# Designing a Minibinder against the FimD/PapC C-terminal Domain-Containing Protein of *Citrobacter freundii*

The target was the FimD/PapC C-terminal domain-containing protein from *Citrobacter freundii*.

Target sequence: MVPRDGAVVKVTFATQQGQSVFVTLRRSDNSFIPLGANILNEQGESVGAMGQAGRAFLRGIEQRGSLKVIWGSDAASYCDVSYQIPDAPAMIGKSIRLETLICQMPGAGK

Starting binder sequence: SAEEQENMLDVVITLSDMITILLGKGNIRMARLFISDQLGLLKELAKSSPEAARAHRELRAVRGDPFRYARVLKEAVRRLEAEARQ

This is the structural model for those sequences.
């Protein structure tokens, strides 16, 4: 019953070779995400950083998942984003354009 | 379309921020990837924008040196923004 060969499938992102993703992120508390905030995938790898006006470019993300946006070391200095890239996404040039996503601030801040 | 061109300019400007930030953080690998993305967009914009054509030409010439690229990029973005106001 136990197949032994499933481990050879490497599901590496076509990450650094894949398409970039353009997205706007806003904090759930209506504050701005600081310029330069680091954006991490579920494996803790950096996939981009925050630009001005909540805009970011990302590379190395999966079709769907979570991102963590971090601008400090304390508990109130990050937020989390859930995302899903549609099957036929909007494009800008060769990059995928996602609709604005909400970056959920942690409830632990109060 | 004019809307598509305006959107591409917004993306070029956003990429300028990203490149500068990544270089400041020492993430040269990712900065090079975004430089490649930006050059592709500038080439598309160059079809309808003389300043984008100039920017593409100037930035492509220095793409091997990301820090020089970023310095040239600042002036190129200013010219692109000025053109877009007209």
């Amino acid at each position: 019953m136990v197949p032994r060969d499933g481990a050879v499938v490497k599901v590496t992102f076509a990450t650094q070779q894949g398409q970039s993703v353009f997205v706007t992120l806003r904090r759930s508390d209506n504050s701005f995400i600081p310029l330069g905030a680091n954006i991490l995938n579920e494996q803790g790898e950096s996939v981009g950083a925050m630009g001005q006006a909540g805009r970011a470019f990302l590379r190395g993300i999966e079709q769907r998942g979570s991102l963590k946006v971090i601008w400090g070391s304390d508990a109130a200095s990050y937020c989390d984003v859930s995302y899903q890239i549609p099957d036929a996404p909007a494009m800008i040039g060769k990059s995928i354009r996602l609709e604005t996503l909400i970056c959920q601030m942690p409830g632990a801040g109060k | 379309s004019a809307e598509e061109q305006e959107n591409m300019l917004d993306v070029v400007i956003t990429l300028s921020d990203m490149i500068t930030i990544l270089l400041g953080k020492g993430n040269i690998r990712m900065a090079r990837l975004f430089i490649s993305d930006q050059l592709g967009l500038l080439k598309e914009l160059a079809k309808s924008s003389p300043e984008a054509a100039r920017a593409h030409r100037e930035l492509r010439a220095v793409r091997g040196d990301p820090f020089r690229y970023a310095r040239v990029l600042k002036e190129a973005v200013r010219r692109l923004e000025a053109e877009a106001r007209q």

Every structure and every outcome below was computed, judged at the modelled binding interface, and not measured.

## 1. Trial 1: I21K/L33T

The predicted binding outcome for I21K/L33T, with the starting design as the incumbent, was a large loss. In the incumbent, binder I21 on helix 1 rested against target L35 and G36, while binder L33 on helix 2 lay along target R59. Neither K21 nor T33 was placed reliably in the new model. Both mutations replaced a nonpolar side chain with a polar one, which may have weakened the packing, but the pair cannot be separated. The starting design remained the incumbent.

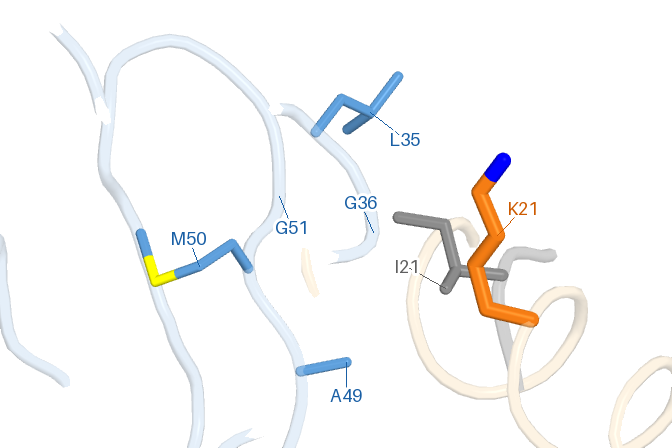
I21K on the binder, with the old side chain in gray, the new one in orange, and target residues L35, G36, A49, M50 and G51 in blue. These views use one predicted model apiece and draw its polar contacts as dashes; only those that persist from model to model count as bonds in the text.

## 2. Trial 2: T14M/L22W

The T14M/L22W variant was set against the incumbent, and its predicted binding was inferior. Both positions lie on helix 1. M14 kept T14's contacts with target F22 and R55 and added F57; W22 packed against S46, G48 and A49, where L22 had made only slight contact with A49. Elsewhere, binder M18 lost M50, K25 lost its hydrogen bond to the backbone of G36, and F34 lost L58. The added bulk may have disturbed these neighbors, though which mutation was responsible is unknown. The incumbent stayed.

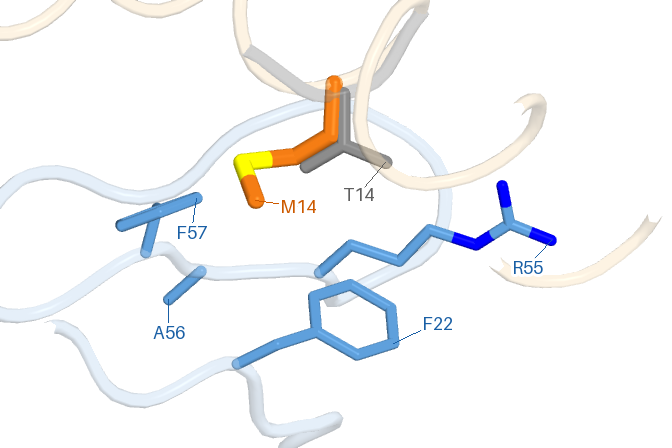
T14M on the binder, with target residues F22, R55, A56 and F57.

## 3. Trial 3: D17S

The takeaway for D17S was that predicted binding held about steady. On helix 1, D17's side chain had hydrogen-bonded to the backbone of target Q52 and packed against that residue. S17 made only faint contact with L35, G51 and Q52. Other binder residues shifted too: N7 gained a hydrogen bond to R97, and M18 and D37 each gained packing on F57, while M18 lost M50 and D37 lost its hydrogen bond to S20. The new contacts may have offset the lost ones. The mutation was not carried forward.

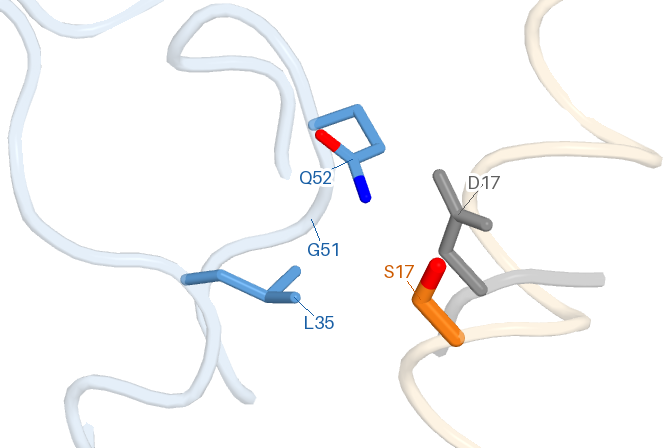
D17S on the binder, with target residues L35, G51 and Q52.

## 4. Trial 4: D37M

Variant D37M, scored against the target, showed a large predicted loss in affinity. D37, on helix 2 of the binder, had formed a salt bridge with target R59 and a hydrogen bond to S20. M37 had no reliable placement at the interface. Methionine carries no charge, so it could not replace the salt bridge to the positively charged arginine, and this probably contributed to the loss. The incumbent was unchanged.

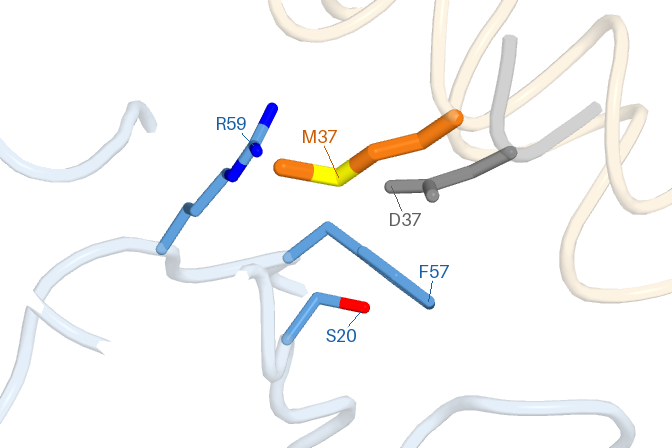
D37M on the binder, with target residues S20, F57 and R59.

## 5. Trial 5: M30V/D37W

Within the binding region, M30V/D37W was predicted to disfavor binding strongly. Both residues sit on helix 2. M30 had packed against target V47, and D37 had held its salt bridge with R59 and hydrogen bond to S20. The model placed neither V30 nor W37 with confidence. Tryptophan is uncharged, so the salt bridge could not survive, a likely part of the problem; what M30V contributed cannot be told from this pair. The incumbent stayed in place.

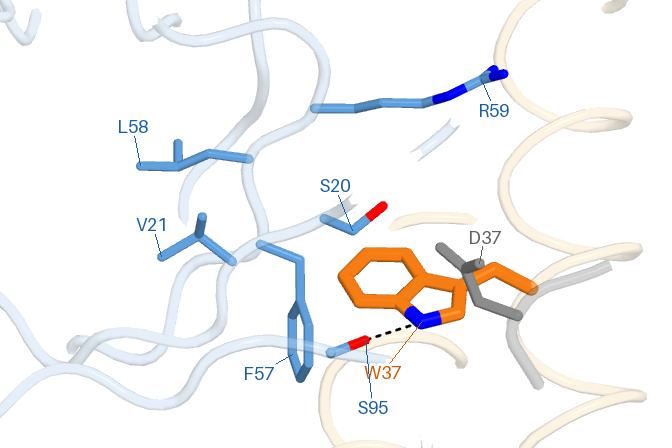
D37W on the binder, with target residues S20, V21, F57, L58, R59 and S95.

## 6. Trial 6: T14G

The predicted binding outcome for T14G, with the incumbent as the point of comparison, was close to a wash. T14, on helix 1, had packed against target F22 and R55. G14, which has no side chain beyond a hydrogen, made only marginal contact with F57. Binder M18 meanwhile gained packing on F57, which may have made up for part of what was lost. At this stage, then, threonine's contacts seemed to add little that the model could not do without. The incumbent was kept.

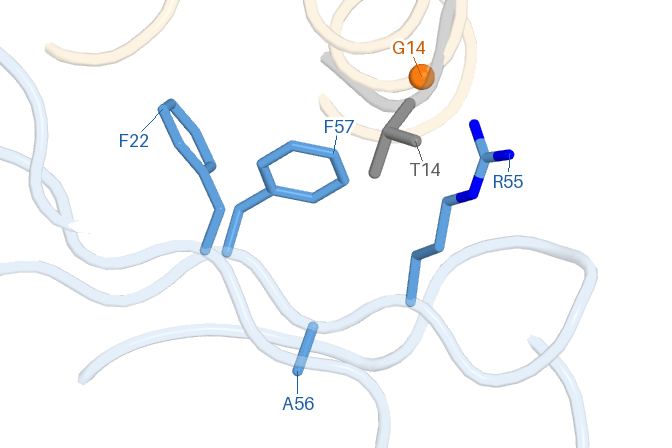
T14G on the binder, with target residues F22, R55, A56 and F57.

## 7. Trial 7: T14Y/M30S

The T14Y/M30S variant was set against the incumbent, and its predicted binding was far inferior. T14 on helix 1 had touched target F22 and R55, and M30 on helix 2 had touched V47. Neither Y14 nor S30 was modelled in a dependable position. Tyrosine is much larger than threonine and may have been hard to accommodate, while serine is smaller and more polar than methionine. With both changed at once, the blame could not be assigned. The incumbent stood.

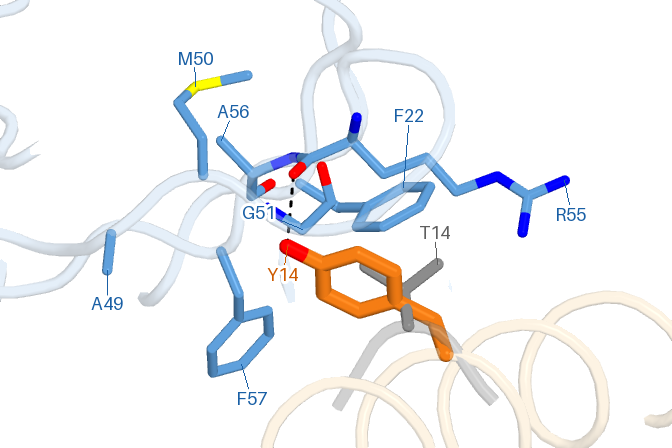
T14Y on the binder, with target residues F22, A49, M50, G51, R55, A56 and F57.

## 8. Trial 8: M18D

The takeaway for M18D was that predicted binding deteriorated. M18, on helix 1, had packed against target A49 and M50. D18 lost both and made only a glancing contact with G51. Binder D37 gained packing on F57 but gave up its hydrogen bond to S20. A charged aspartate is a poor substitute for methionine beside nonpolar alanine and methionine, which probably explains the result. The incumbent was retained.

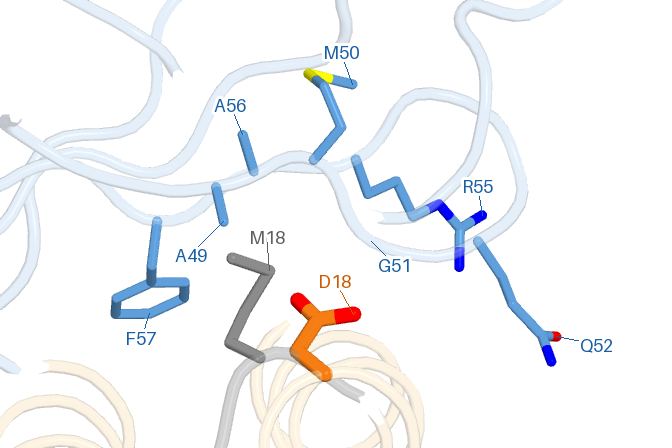
M18D on the binder, with target residues A49, M50, G51, Q52, R55, A56 and F57.

## 9. Trial 9: M18F

Variant M18F, scored against the target, showed a large predicted loss in affinity. This was the same helix 1 position, where M18 packed against target A49 and M50. Phenylalanine is also nonpolar, yet the model found no dependable placement for F18. Hydrophobic character alone was evidently not enough here; the rigid aromatic ring may have fitted less well than methionine's flexible chain. M18 stayed in the incumbent.

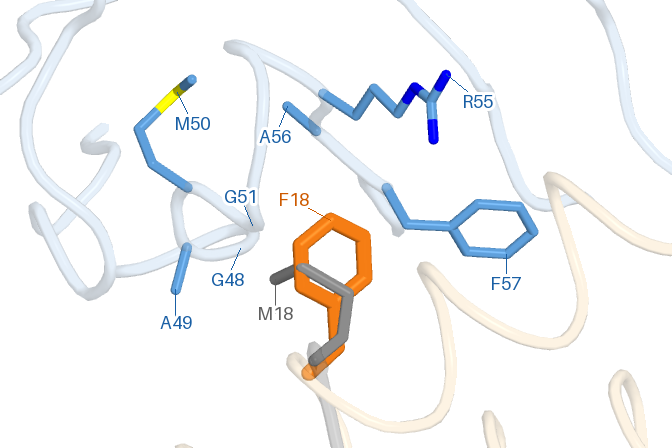
M18F on the binder, with target residues G48, A49, M50, G51, R55, A56 and F57.

## 10. Trial 10: D37Y

Within the binding region, D37Y was predicted to disfavor binding strongly. The helix 2 aspartate had paired with target R59 in a salt bridge and hydrogen-bonded to S20. Y37 was not placed with confidence. Tyrosine can form hydrogen bonds, but it is normally uncharged and so could not restore the salt bridge, which is the likeliest reason for the loss. The incumbent was still the starting design.

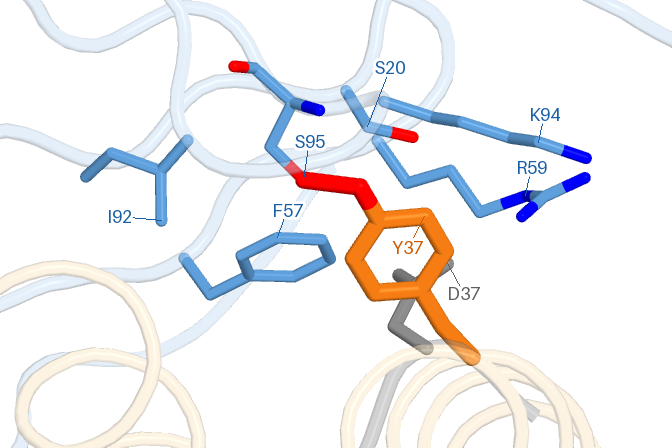
D37Y on the binder, with target residues S20, F57, R59, I92, K94 and S95.

## 11. Trial 11: D10L

The predicted binding outcome for D10L, with the incumbent as the point of comparison, was a large gain. D10, on helix 1, had packed against target R55 and formed a salt bridge with it. L10 gave up the salt bridge, kept the packing on R55 and added F22. Binder T14 also gained A56 and D17 gained G51, while F34 lost L58 and D37 lost its hydrogen bond to S20. Nonpolar packing against F22 may have been worth more than the lost charge pair. D10L was carried forward as the new incumbent.

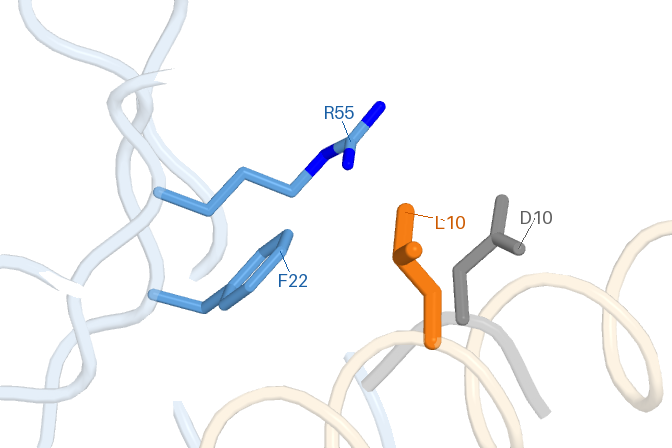
D10L on the binder, with target residues F22 and R55.

## 12. Trial 12: L33I

The L33I variant was set against the new incumbent, and its predicted binding was far inferior. L33, on helix 2, packed against target R59, and so did I33. The only other recorded change was that binder D17 lost its packing on G51. Leucine and isoleucine are equally nonpolar and equal in size, differing only in where the chain branches. The contacts do not account for so large a drop. The D10L design remained the incumbent.

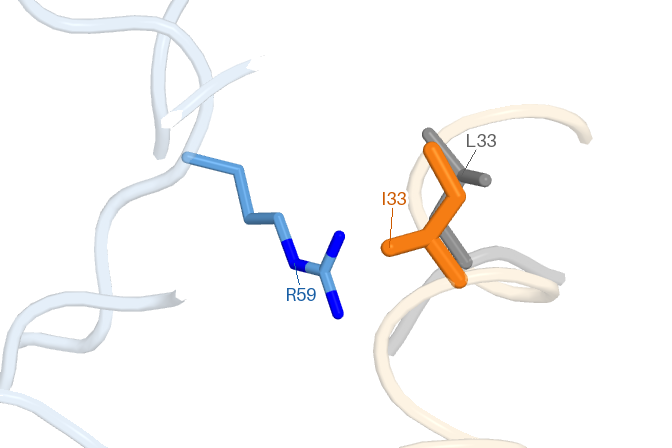
L33I on the binder, with target residue R59.

## 13. Trial 13: F34Y/L41F

The takeaway for F34Y/L41F was that predicted binding improved. Both positions are on helix 2. Y34 kept F34's packing on target F57 and R59 and added a hydrogen bond to the backbone of F57. L41 had made no steady contact with the target, whereas F41 packed against F57 and I92. Binder M8 regained I92, T14 hydrogen-bonded to R55, and D17 hydrogen-bonded to Q52. The extra aromatic packing and hydrogen bonding plausibly helped, but the two mutations were never separated. Both were carried forward.

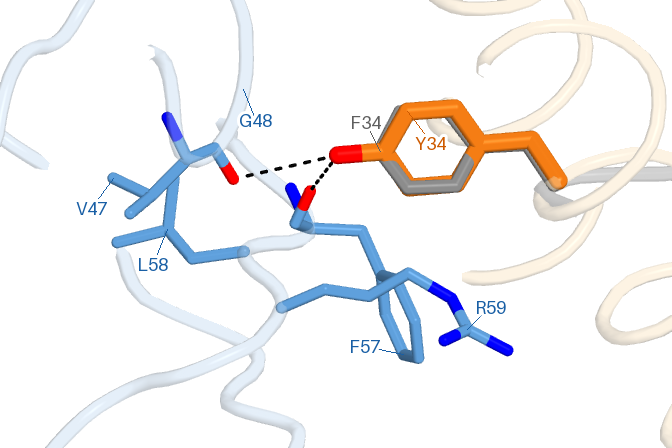
F34Y on the binder, with target residues V47, G48, F57, L58 and R59.

## 14. Trial 14: T14Y

Variant T14Y, scored against the target, showed a large predicted loss in affinity. In the incumbent, T14 on helix 1 packed against target F22, R55 and A56 and hydrogen-bonded to R55. Y14 kept all of this except A56. Around it, binder M8 gained G93, M18 gained G51 and M30 gained S46, but D17 lost G51 and its hydrogen bond to the backbone of Q52, and I21 lost G36. Tyrosine's bulk may have unsettled the neighboring contacts. T14 was kept.

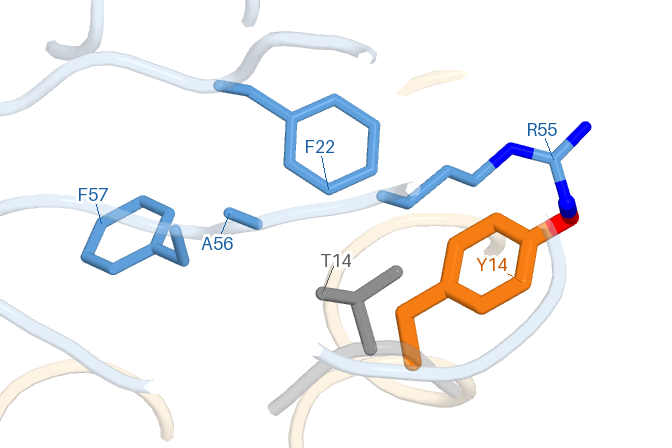
T14Y on the binder, with target residues F22, R55, A56 and F57.

## 15. Trial 15: Y34W

Within the binding region, Y34W was predicted to disfavor binding. Y34, on helix 2, packed against target F57 and R59 and hydrogen-bonded to the backbone of F57. W34 kept the packing but not the hydrogen bond. Binder M18 gained F57, while T14 lost its hydrogen bond to R55. Since tryptophan is aromatic too, the loss may reflect the missing hydrogen bonds more than any lack of packing. Y34 stayed in the incumbent.

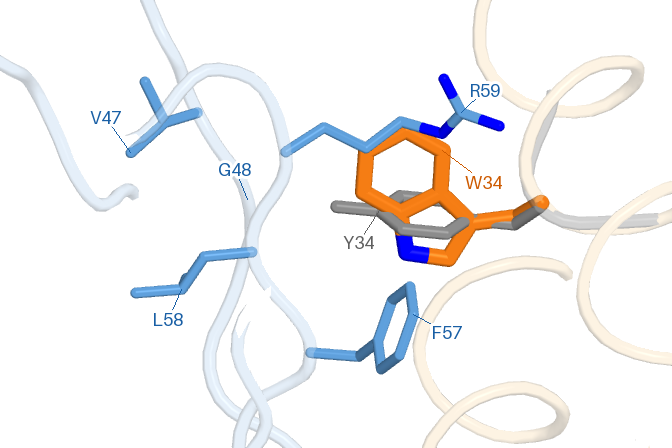
Y34W on the binder, with target residues V47, G48, F57, L58 and R59.

## 16. Trial 16: D17L

The predicted binding outcome for D17L, with the incumbent as the point of comparison, was a loss. D17, on helix 1, packed against target G51 and Q52 and hydrogen-bonded to Q52, both to its backbone and to its side chain. L17 packed against L35 and Q52 instead. Binder N7 gained a hydrogen bond to R97, but T14 lost its own to R55. Leucine's side chain cannot form hydrogen bonds, which probably cost more than the contact with L35 returned. The incumbent was unchanged.

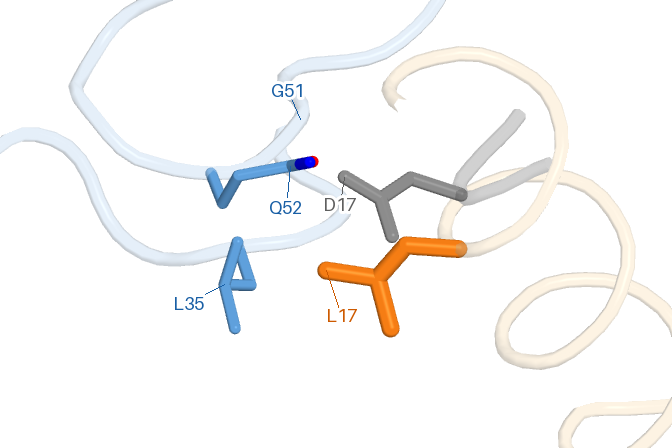
D17L on the binder, with target residues L35, G51 and Q52.

## 17. Trial 17: K25R

The K25R variant was set against the incumbent, and its predicted binding was superior. K25, on helix 1, hydrogen-bonded to the backbone of target G36, and R25 did the same. Both side chains are positively charged, so the character of the position was preserved. The only other recorded change was a loss, binder I21's packing on L35. The contacts therefore do not explain the improvement. K25R was carried forward.

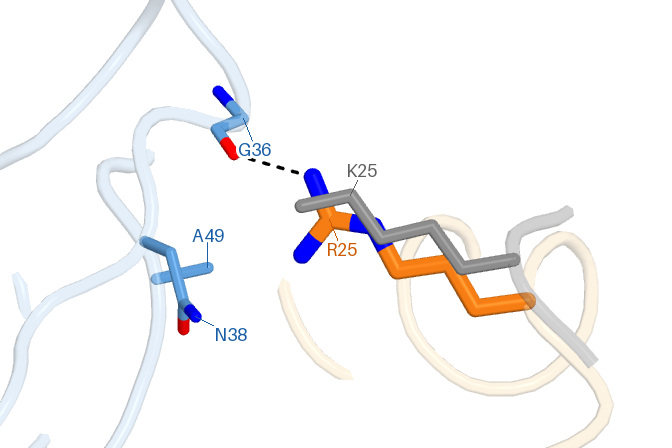
K25R on the binder, with target residues G36, N38 and A49.

## The final design

The best design carried D10L, K25R, F34Y and L41F, and was predicted to bind far better than the starting design.

Final binder sequence: SAEEQENMLLVVITLSDMITILLGRGNIRMARLYISDQLGFLKELAKSSPEAARAHRELRAVRGDPFRYARVLKEAVRRLEAEARQ

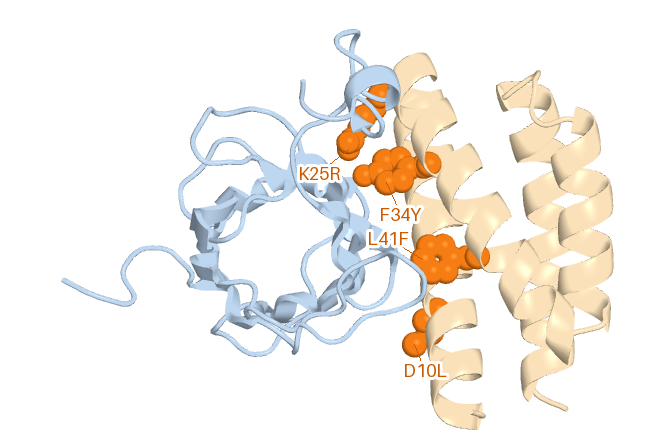
The whole final complex, with the target in pale blue, the binder in pale orange, and the side chains that differ from the start as orange spheres.

## What this target wants from a binder

The predictions favor a nonpolar face on helix 1. Leucine at position 10 suits target F22 and R55, and methionine at 18 suits A49; aspartate and phenylalanine both did worse at 18. Position 14 wants a small residue: glycine roughly matched threonine, but tyrosine was far worse. Position 17 tolerated serine but not leucine, so a polar side chain near Q52 is the safer choice. At 25, arginine was preferred to lysine, for reasons the contacts do not show.

On helix 2, aspartate at 37 should be kept for its salt bridge with R59, since no uncharged replacement did well. Tyrosine at 34 is favored over tryptophan, and leucine at 33 over isoleucine. Phenylalanine at 41 looks useful against F57 and I92, though it was tested only alongside F34Y. Positions 21, 22 and 30 were changed only in pairs, so their own preferences remain open. Above all, the predictions advise against bulky aromatics at 14 and 18, and against giving up the charge at 37.